# Editing a minibinder against a Lysobacter DUF3828 protein

This site on the DUF3828 domain-containing protein from Lysobacter poses a problem of mixed chemistry. It is built largely from loops, where aspartates and arginines lie close to hydrophobic side chains, and an 84-residue helical minibinder has to accommodate both kinds of surface.

Target sequence: MKRTLALIAAYALAAPAHAACLGETPLAAAQAWFRQHYTFWNEPTTTLGDAFAPPLLRLLEREQACKVEGVCAIDADPWLDAQDGEARDPEYFVEAEDVVRLRYRFVLDERMPTQSRELRLRFSGADRCWRAADLVGPDGRSLLRTLTSYYDE

Starting binder: MRLRDLSDPEAKKDFRKFKRYMRYLDHNYSDFLYSEGYEELQEFYRERIRRDLEILEELYEKHPEFFDDSGIWEFFQRVREEFR

The two are predicted to dock like this:
């Protein structure tokens, strides 16, 4: 007599998971950053949580507080180093233990040819827990340095 | 010059505005050049450049010392002459 019991695992509805490490590898973290936190400079820092390293997270907290009251440090899309356009079809290349190079197609207008652009994502971490530490845009401008200069008066 | 070299809150506010519009000018000029051959888009960026220059000219009148960096000054002058 064969009894096939279908295991129906009734998972209790869990509270929304808080953000943990951004990824278990720099590559996974880079993909998560682009896919899940593209608008990180406009997101509530509570949603960024442990996905972002403390030095960067604290400066983003200051940036979010600044936006309530006026002119802020981040005034263009940091992925683009531009006010306009879109990053499409990202490709990821591990460049160092804690650095991923991101290449994308820049689209300014649908009527124009696209351009290839690159940026670098830096991570902080250990033991398969990697967090966003810096974004160095296509023009070579470090986001962390930009924020530090603006808020470190 | 750096933000921390300024003690007057109004001057700090103006310096942040100066840094912002210098970045805008740089971005809009780059996009103007990139859009060569697309007349409507080029005109859009030309209008943005003129707005940026108007604001930066006001800041120059008030704070000429913000422009003392030779690279900043040469870029500002070149774009201003081109879009006069």
């Amino acid at each position: 007599m064969k009894r096939t019991l279908a295991l129906i695992a009734a998972y209790a509805l869990a509270a929304p998971a808080h953000a943990a490490c951004l990824g278990e590898t720099p590559l996974a973290a880079a993909q998560a950053w682009f896919r899940q936190h593209y608008t990180f400079w406009n997101e509530p820092t509570t949603t960024l949580g442990d996905a972002f390293a403390p030095p960067l997270l604290r400066l983003l907290e200051r940036e979010q507080a600044c936006k309530v009251e006026g002119v802020c440090a981040i005034d263009a899309d940091p992925w683009l180093d531009a006010q306009d356009g879109e990053a499409r079809d990202p490709e990821y290349f591990v460049e160092a233990e804690d650095v991923v190079r991101l290449r994308y197609r820049f689209v300014l207008d649908e009527r124009m040819p696209t351009q290839s652009r690159e940026l670098r994502l830096r991570f902080s971490g250990a033991d398969r827990c990697w967090r966003a530490a810096d974004l160095v845009g296509p023009d070579g401008r470090s986001l962390l340095r930009t924020l530090t200069s603006y808020y470190d008066e | 010059m750096r933000l921390r070299d300024l003690s007057d809150p109004e001057a700090k506010k103006d310096f942040r505005k100066f840094k912002r519009y210098m970045r805008y000018l740089d971005h809009n000029y780059s996009d103007f050049l990139y859009s060569e051959g697309y007349e409507e888009l080029q005109e859009f960026y030309r209008e943005r450049i003129r707005r940026d220059l108007e604001i930066l000219e006001e800041l120059y009148e008030k704070h000429p010392e913000f422009f003392d960096d030779s690279g900043i000054w040469e870029f500002f002058q070149r774009v201003r002459e081109e879009f006069r």

Every structure and binding outcome here is computed, with nothing measured. Each trial applies a pair of edits to the current lead, meaning the best design so far, and is compared with it.

## Trial 1: Y24L and Y34R

Where Y24L and Y34R are made, predicted affinity slips. In the starting binder's first helix, Y24 rests against target D75 and Q83, while Y34 meets target F106, L108, M112 and Q115 and hydrogen-bonds to the backbone of target P113. Arginine plausibly suits that greasy patch poorly, but the variant cannot be placed reliably, so its contacts are unknown.

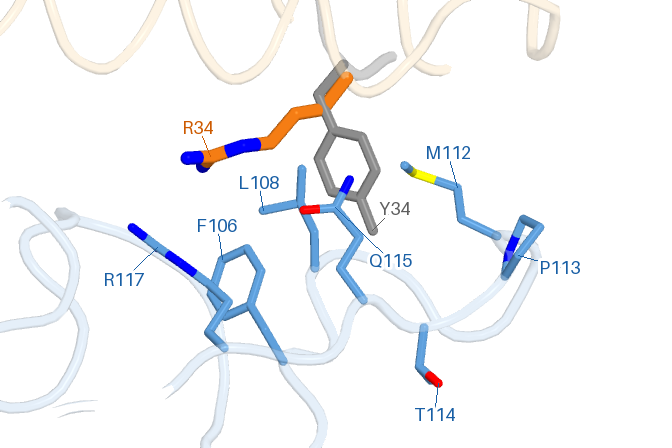
Y34R near target F106, L108 and M112, with the old side chain gray, the new one orange and target residues blue. Only one of the repeated predictions is pictured each time, with dashes for its possible hydrogen bonds; the text follows the consensus of the predictions, so the two can differ.

## Trial 2: Y24L and R48K

For the Y24L and R48K variant, the modelled strength of binding shrinks. Binder R48, on helix 2, forms a salt bridge with target D84. Lysine keeps the charge but lacks arginine's broad hydrogen-bonding group, and leucine removes the ring beside target D75. With no dependable model of the complex, either edit could be responsible.

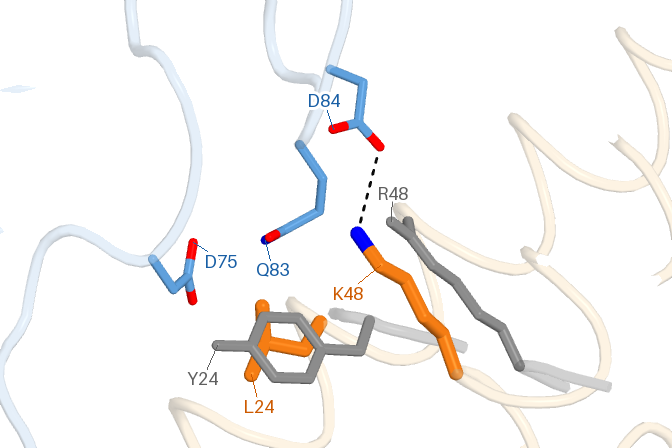
Y24L and R48K with target D75, Q83 and D84.

## Trial 3: D31F and Y34W

The D31F and Y34W variant is predicted to perform better than the current lead, and both edits carry forward. On helix 1, D31 holds a negative charge near target D84. F31 removes that likely repulsion and nestles against target A82, F106 and L108. W34 covers the same patch as the tyrosine, though without the bond to target P113, and binder R20 gains a hydrogen bond to the backbone of target C72. Better hydrophobic coverage is a reasonable explanation, but neither edit is tested alone.

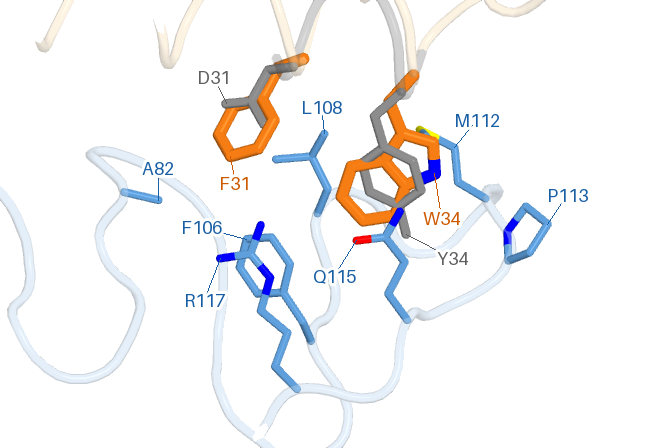
D31F and Y34W with target A82, F106, L108 and M112.

## Trial 4: S35F and Y38M

Applied together, S35F and Y38M are predicted to be strongly detrimental to binding. Binder S35 touches target M112, and Y38, in the loop after helix 1, lies against target R111 and M112. The variant has no trustworthy placement, so crowding by the phenylalanine and loss of the tyrosine ring are only possibilities.

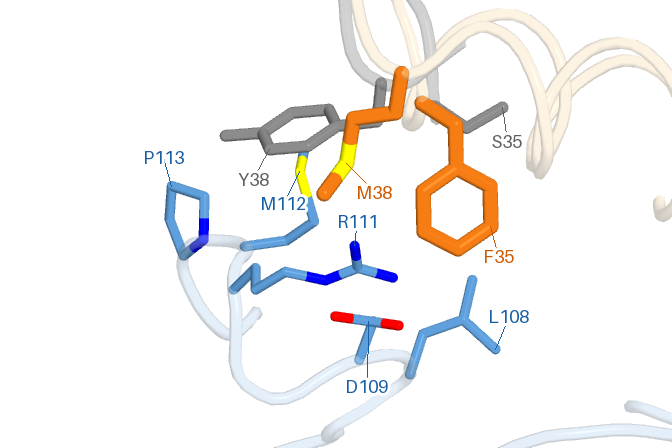
S35F and Y38M near target R111 and M112.

## Trial 5: L3M and R16F

The computed verdict on L3M and R16F is a gain, making this the current lead. Binder loop residue L3 only grazes target Y150, and M3 makes no lasting contact. On helix 1, F16 leans on target Y150 as the arginine did, now pairing two aromatic rings, which may be the benefit. Elsewhere, binder H27 leaves target A82 and hydrogen-bonds to target D139, while binder Y38 gains a bond to the backbone of target R111.

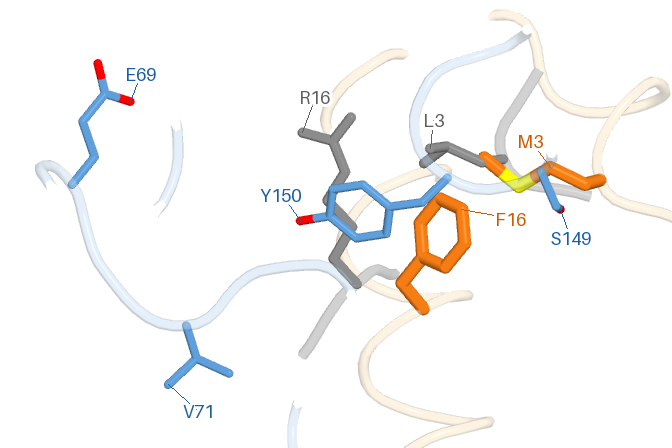
L3M and R16F with target V71, S149 and Y150.

## Trial 6: F16A and Y45I

With F16A and Y45I, expected affinity falls sharply. Alanine no longer reaches target Y150. On helix 2, isoleucine gives up both Y45's hydrogen bond to target D84 and its contact with target L108. Binder F31 also loses target A82. Removing two separate footholds probably explains the size of the drop.

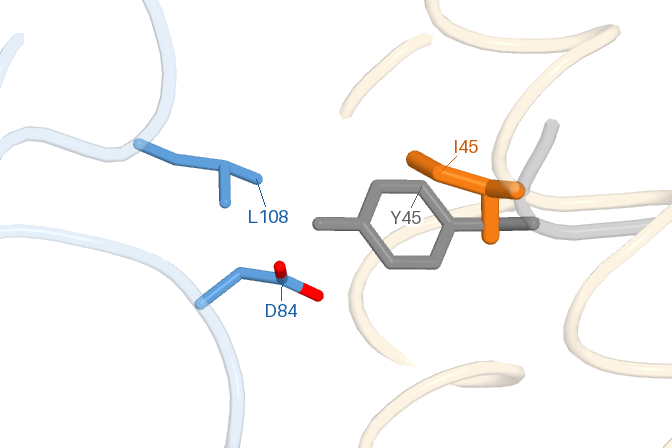
Y45I beside target D84 and L108.

## Trial 7: K12E and F16L

For K12E with F16L, predicted binding weakens greatly. Reversing the charge at binder position 12, on helix 1, removes a salt bridge to target D152, although L16 still touches target Y150. The losses extend along the helix, including binder R20's salt bridge to target D75, so the missing ring may be only part of the cause.

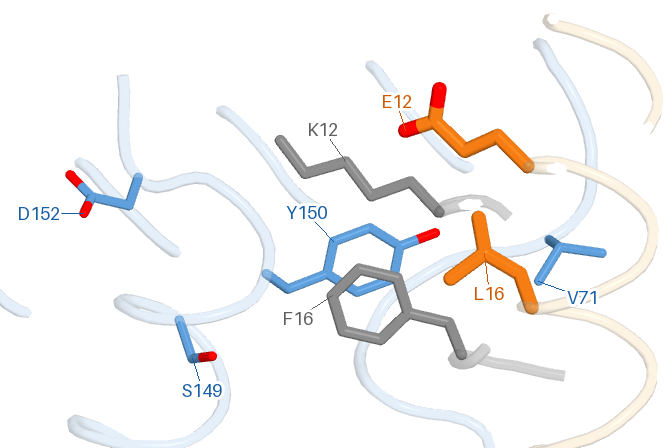
K12E and F16L with target Y150 and D152.

## Trial 8: E40M and Y45F

The E40M and Y45F variant is modelled on par with the current lead, so neither edit is kept. Binder E40 only brushes target R111, and methionine finds no stable partner. F45 retains contact with target L108 but loses the hydrogen bond to target D84. This suggests that the ring at position 45 matters more than its hydroxyl.

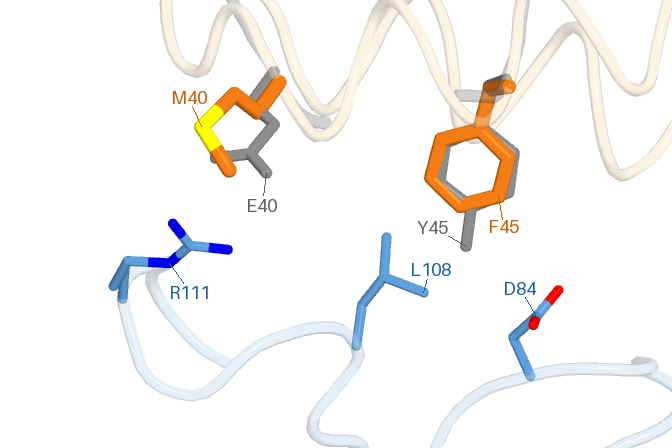
E40M and Y45F with target D84, L108 and R111.

## Trial 9: R20H and W34V

R20H and W34V are predicted to be very damaging to binding. Histidine can hydrogen-bond to target D75, but R20's salt bridge there and its bond to the target C72 backbone disappear. Valine only skims target M112 and Q115, leaving the tryptophan's contacts with target F106 and L108 unfilled. Binder Y38 also loses its bond to target R111. Both charge pairing and hydrophobic burial appear to suffer.

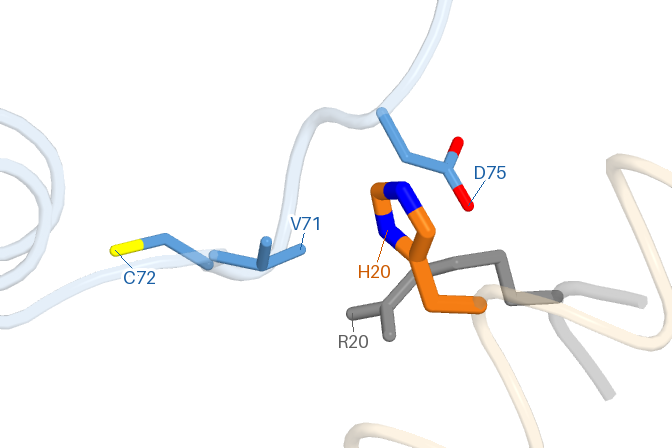
R20H near target V71, C72 and D75.

## Trial 10: Y38D and Y60Q

The prediction for Y38D and Y60Q is a large loss. Binder Y38 lies against target R111 and M112 and bonds to the former's backbone, a role that a short, charged aspartate is unlikely to fill. Binder Y60, on helix 2, has no regular target contact, though changing it could affect the fold. The variant's binding position is too uncertain to check either idea.

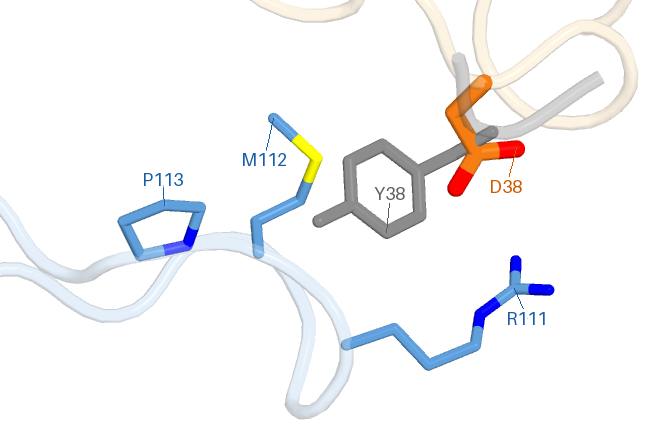
Y38D beside target R111, M112 and P113.

## Trial 11: Y24W and W34Y

Where Y24W and W34Y are made, computed affinity drops. W24 keeps the tyrosine's contacts with target D75 and Q83, including a hydrogen bond to the D75 backbone. Y34 regains its bond to target P113 but lacks the tryptophan's contact with target T114. The smaller ring may bury less surface, although such similar contacts do not clearly explain the result.

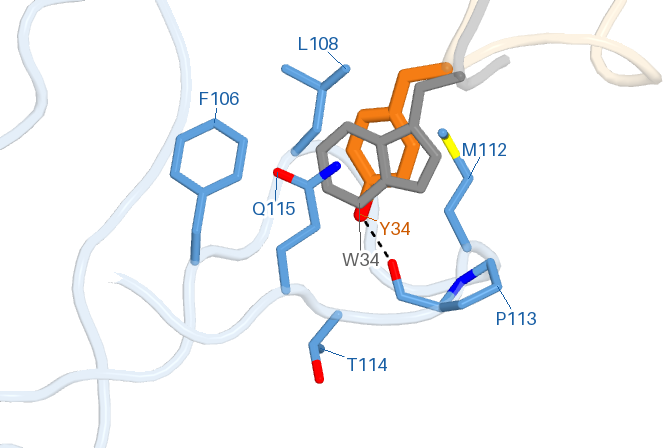
W34Y with target F106, M112, P113 and T114.

## Trial 12: Y24L and F44R

For the Y24L and F44R variant, expected binding strength shrinks a great deal. L24 still meets target Q83 but loses both packing and backbone hydrogen bonding at target D75. Binder position 44, on helix 2, remains at the fringe of target D84. The visible loss is at position 24, though arginine could also disturb the binder's own packing.

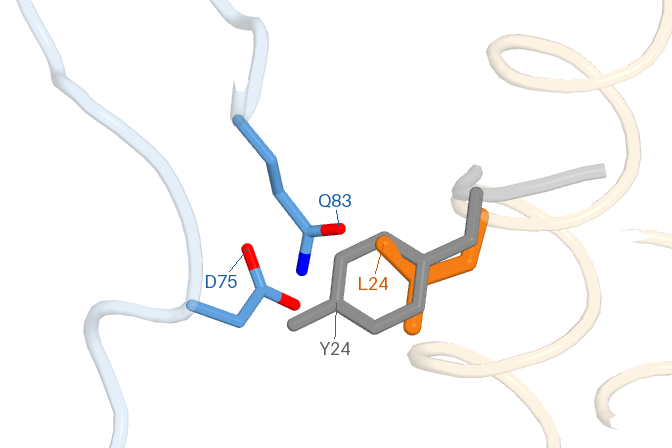
Y24L beside target D75 and Q83.

## Trial 13: F16E and R23W

The F16E and R23W variant is predicted to perform worse than the current lead. E16 hardly reaches target Y150. On helix 1, W23 spreads over target A76, D81, A82 and R141 and removes a like-charge pairing with the last, but sacrifices a salt bridge to target D75. Hydrogen bonds from binder Y24 and H27 also rearrange. The added packing apparently does not repay what is lost.

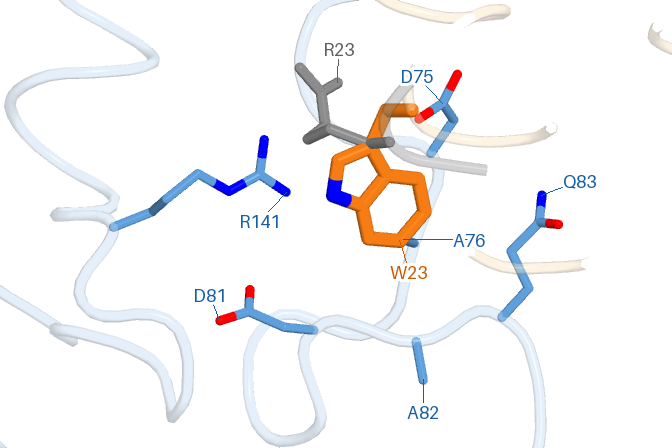
R23W among target D75, A76, D81, A82 and R141.

## Trial 14: F16I and F31Y

Applied to this binder, F16I and F31Y are expected to harm binding severely. I16 still contacts target Y150, but without an aromatic face. Y31 keeps target F106 and L108 while losing A82, and binder H27 no longer rests on target D81. A hydroxyl may be costly in this nonpolar spot, though the modest contact changes leave the size of the loss unexplained.

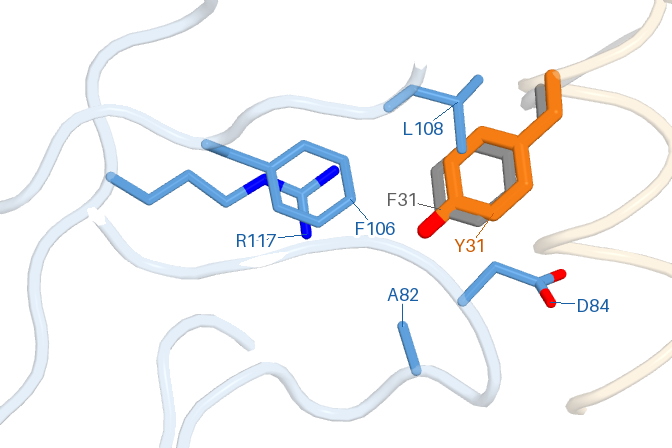
F31Y with target A82, D84, F106 and L108.

## Trial 15: W34R and Y38D

The computed result for W34R and Y38D is a heavy loss. In the current lead, both of these rings contact target M112, with W34 extending to target F106 and L108. Charged replacements would be expensive to strip of water against that surface. This remains an inference, since no reliable bound arrangement emerges.

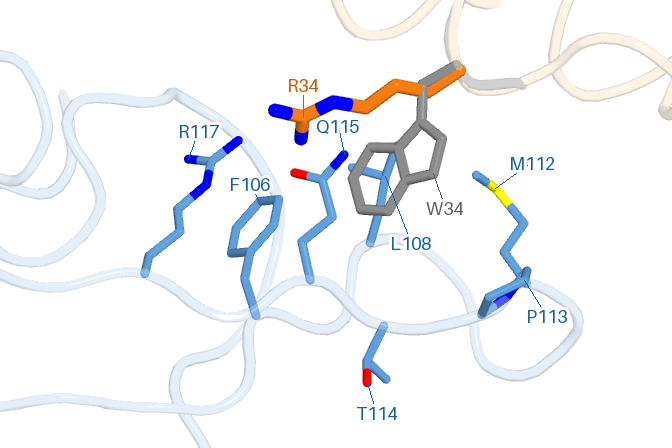
W34R near target F106, L108 and M112, with the variant laid onto the earlier design's pose.

## Trial 16: Y24W and W34N

With Y24W and W34N, modelled affinity plunges. W24 again preserves the contacts with target D75 and Q83, whereas N34 only grazes target M112 and Q115. Trial 11 differs solely in having tyrosine at position 34 and loses less, so the predictions favor an aromatic ring there over a small amide.

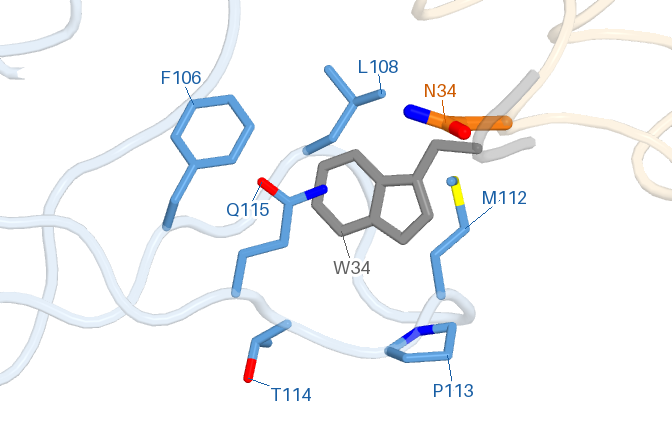
W34N with target F106, L108, M112 and Q115.

## Trial 17: R23E and R48H

For R23E with R48H, the predicted strength of binding falls steeply. Binder R23 and R48 form salt bridges with target D75 and D84 respectively, and R48 also hydrogen-bonds to target Q83. Glutamate would likely repel its acidic neighbor, while histidine is shorter than arginine and mostly neutral. The variant cannot be positioned with confidence, so its contacts remain unknown.

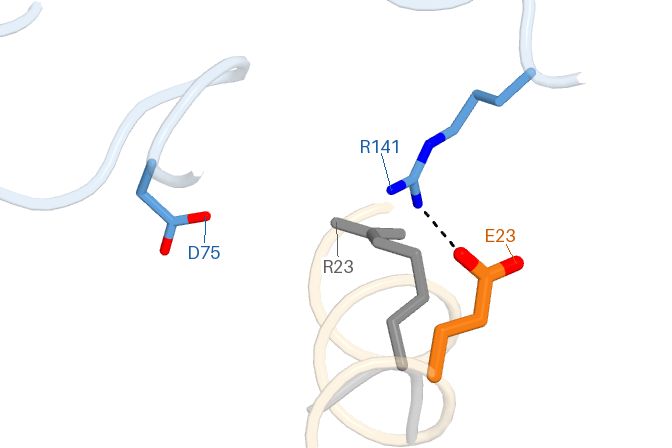
R23E near target D75 and R141.

## Trial 18: H27N and E40D

The H27N and E40D variant is predicted to outperform the current lead and takes its place. On helix 2, D40 forms a salt bridge with target R111, which the longer glutamate only brushed. On helix 1, N27 settles against target A82, giving up histidine's hydrogen bonds to target D139 and the target D81 backbone. The new charge pair is a plausible source of the gain, but the two edits are not separated.

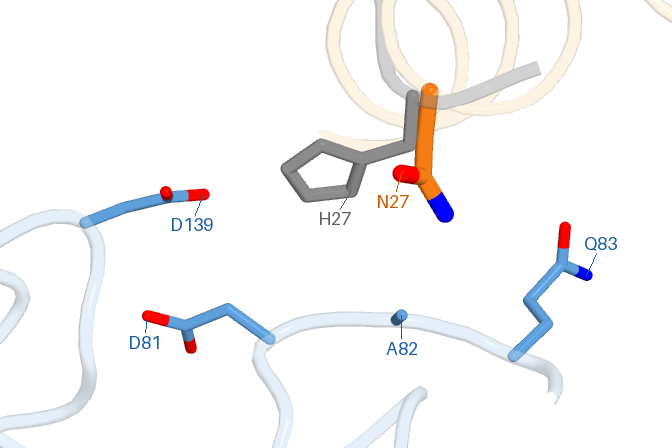
H27N with target D81, A82, Q83 and D139.

## Trial 19: F18M and W34Q

F18M and W34Q are predicted to be detrimental to binding and are not kept. Binder position 18, on helix 1, has no persistent target contact with either side chain. Q34 hydrogen-bonds to target Q115 but abandons target F106, L108 and M112. That polar bond seems an incomplete substitute for the tryptophan's broad hydrophobic face.

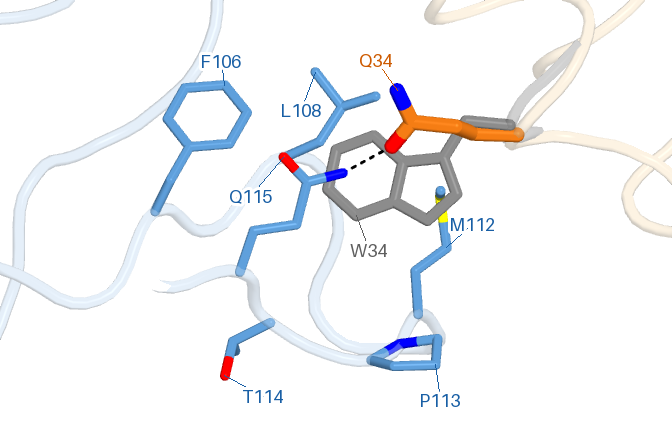
W34Q with target F106, L108, M112 and Q115.

## What this target wants from a binder

The best design comes from trial 18 and carries L3M, R16F, H27N, D31F, Y34W and E40D. It is predicted to bind far better than the start, with a confidently modelled interface.

Final binder: MRMRDLSDPEAKKDFFKFKRYMRYLDNNYSFFLWSEGYEDLQEFYRERIRRDLEILEELYEKHPEFFDDSGIWEFFQRVREEFR

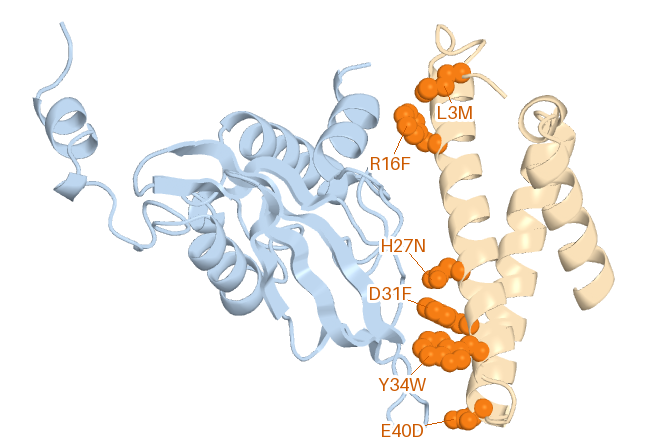
The final complex, with the target pale blue, the binder pale orange and side chains that differ from the start as orange spheres.

The predictions favor aromatic coverage of the target's F106, L108 and M112 patch, supplied by binder F31, W34 and Y38 and by a ring at position 45, whose hydroxyl appears dispensable. They also favor phenylalanine at binder position 16 against target Y150, and tyrosine at position 24, where it reaches the backbone of target D75.

Around those rings, the favored design matches charges: binder R20 and R23 pair with target D75, binder R48 with target D84, and binder D40 with target R111. A compact asparagine at binder position 27 fits beside target A82.

The predictions disfavor small or charged replacements for the interface rings, aliphatic residues at positions 16 and 24, and edits that remove or reverse the positive charges facing target aspartates. Because the edits come in pairs, the best supported preferences are those that recur across trials, above all a large aromatic side chain at binder position 34.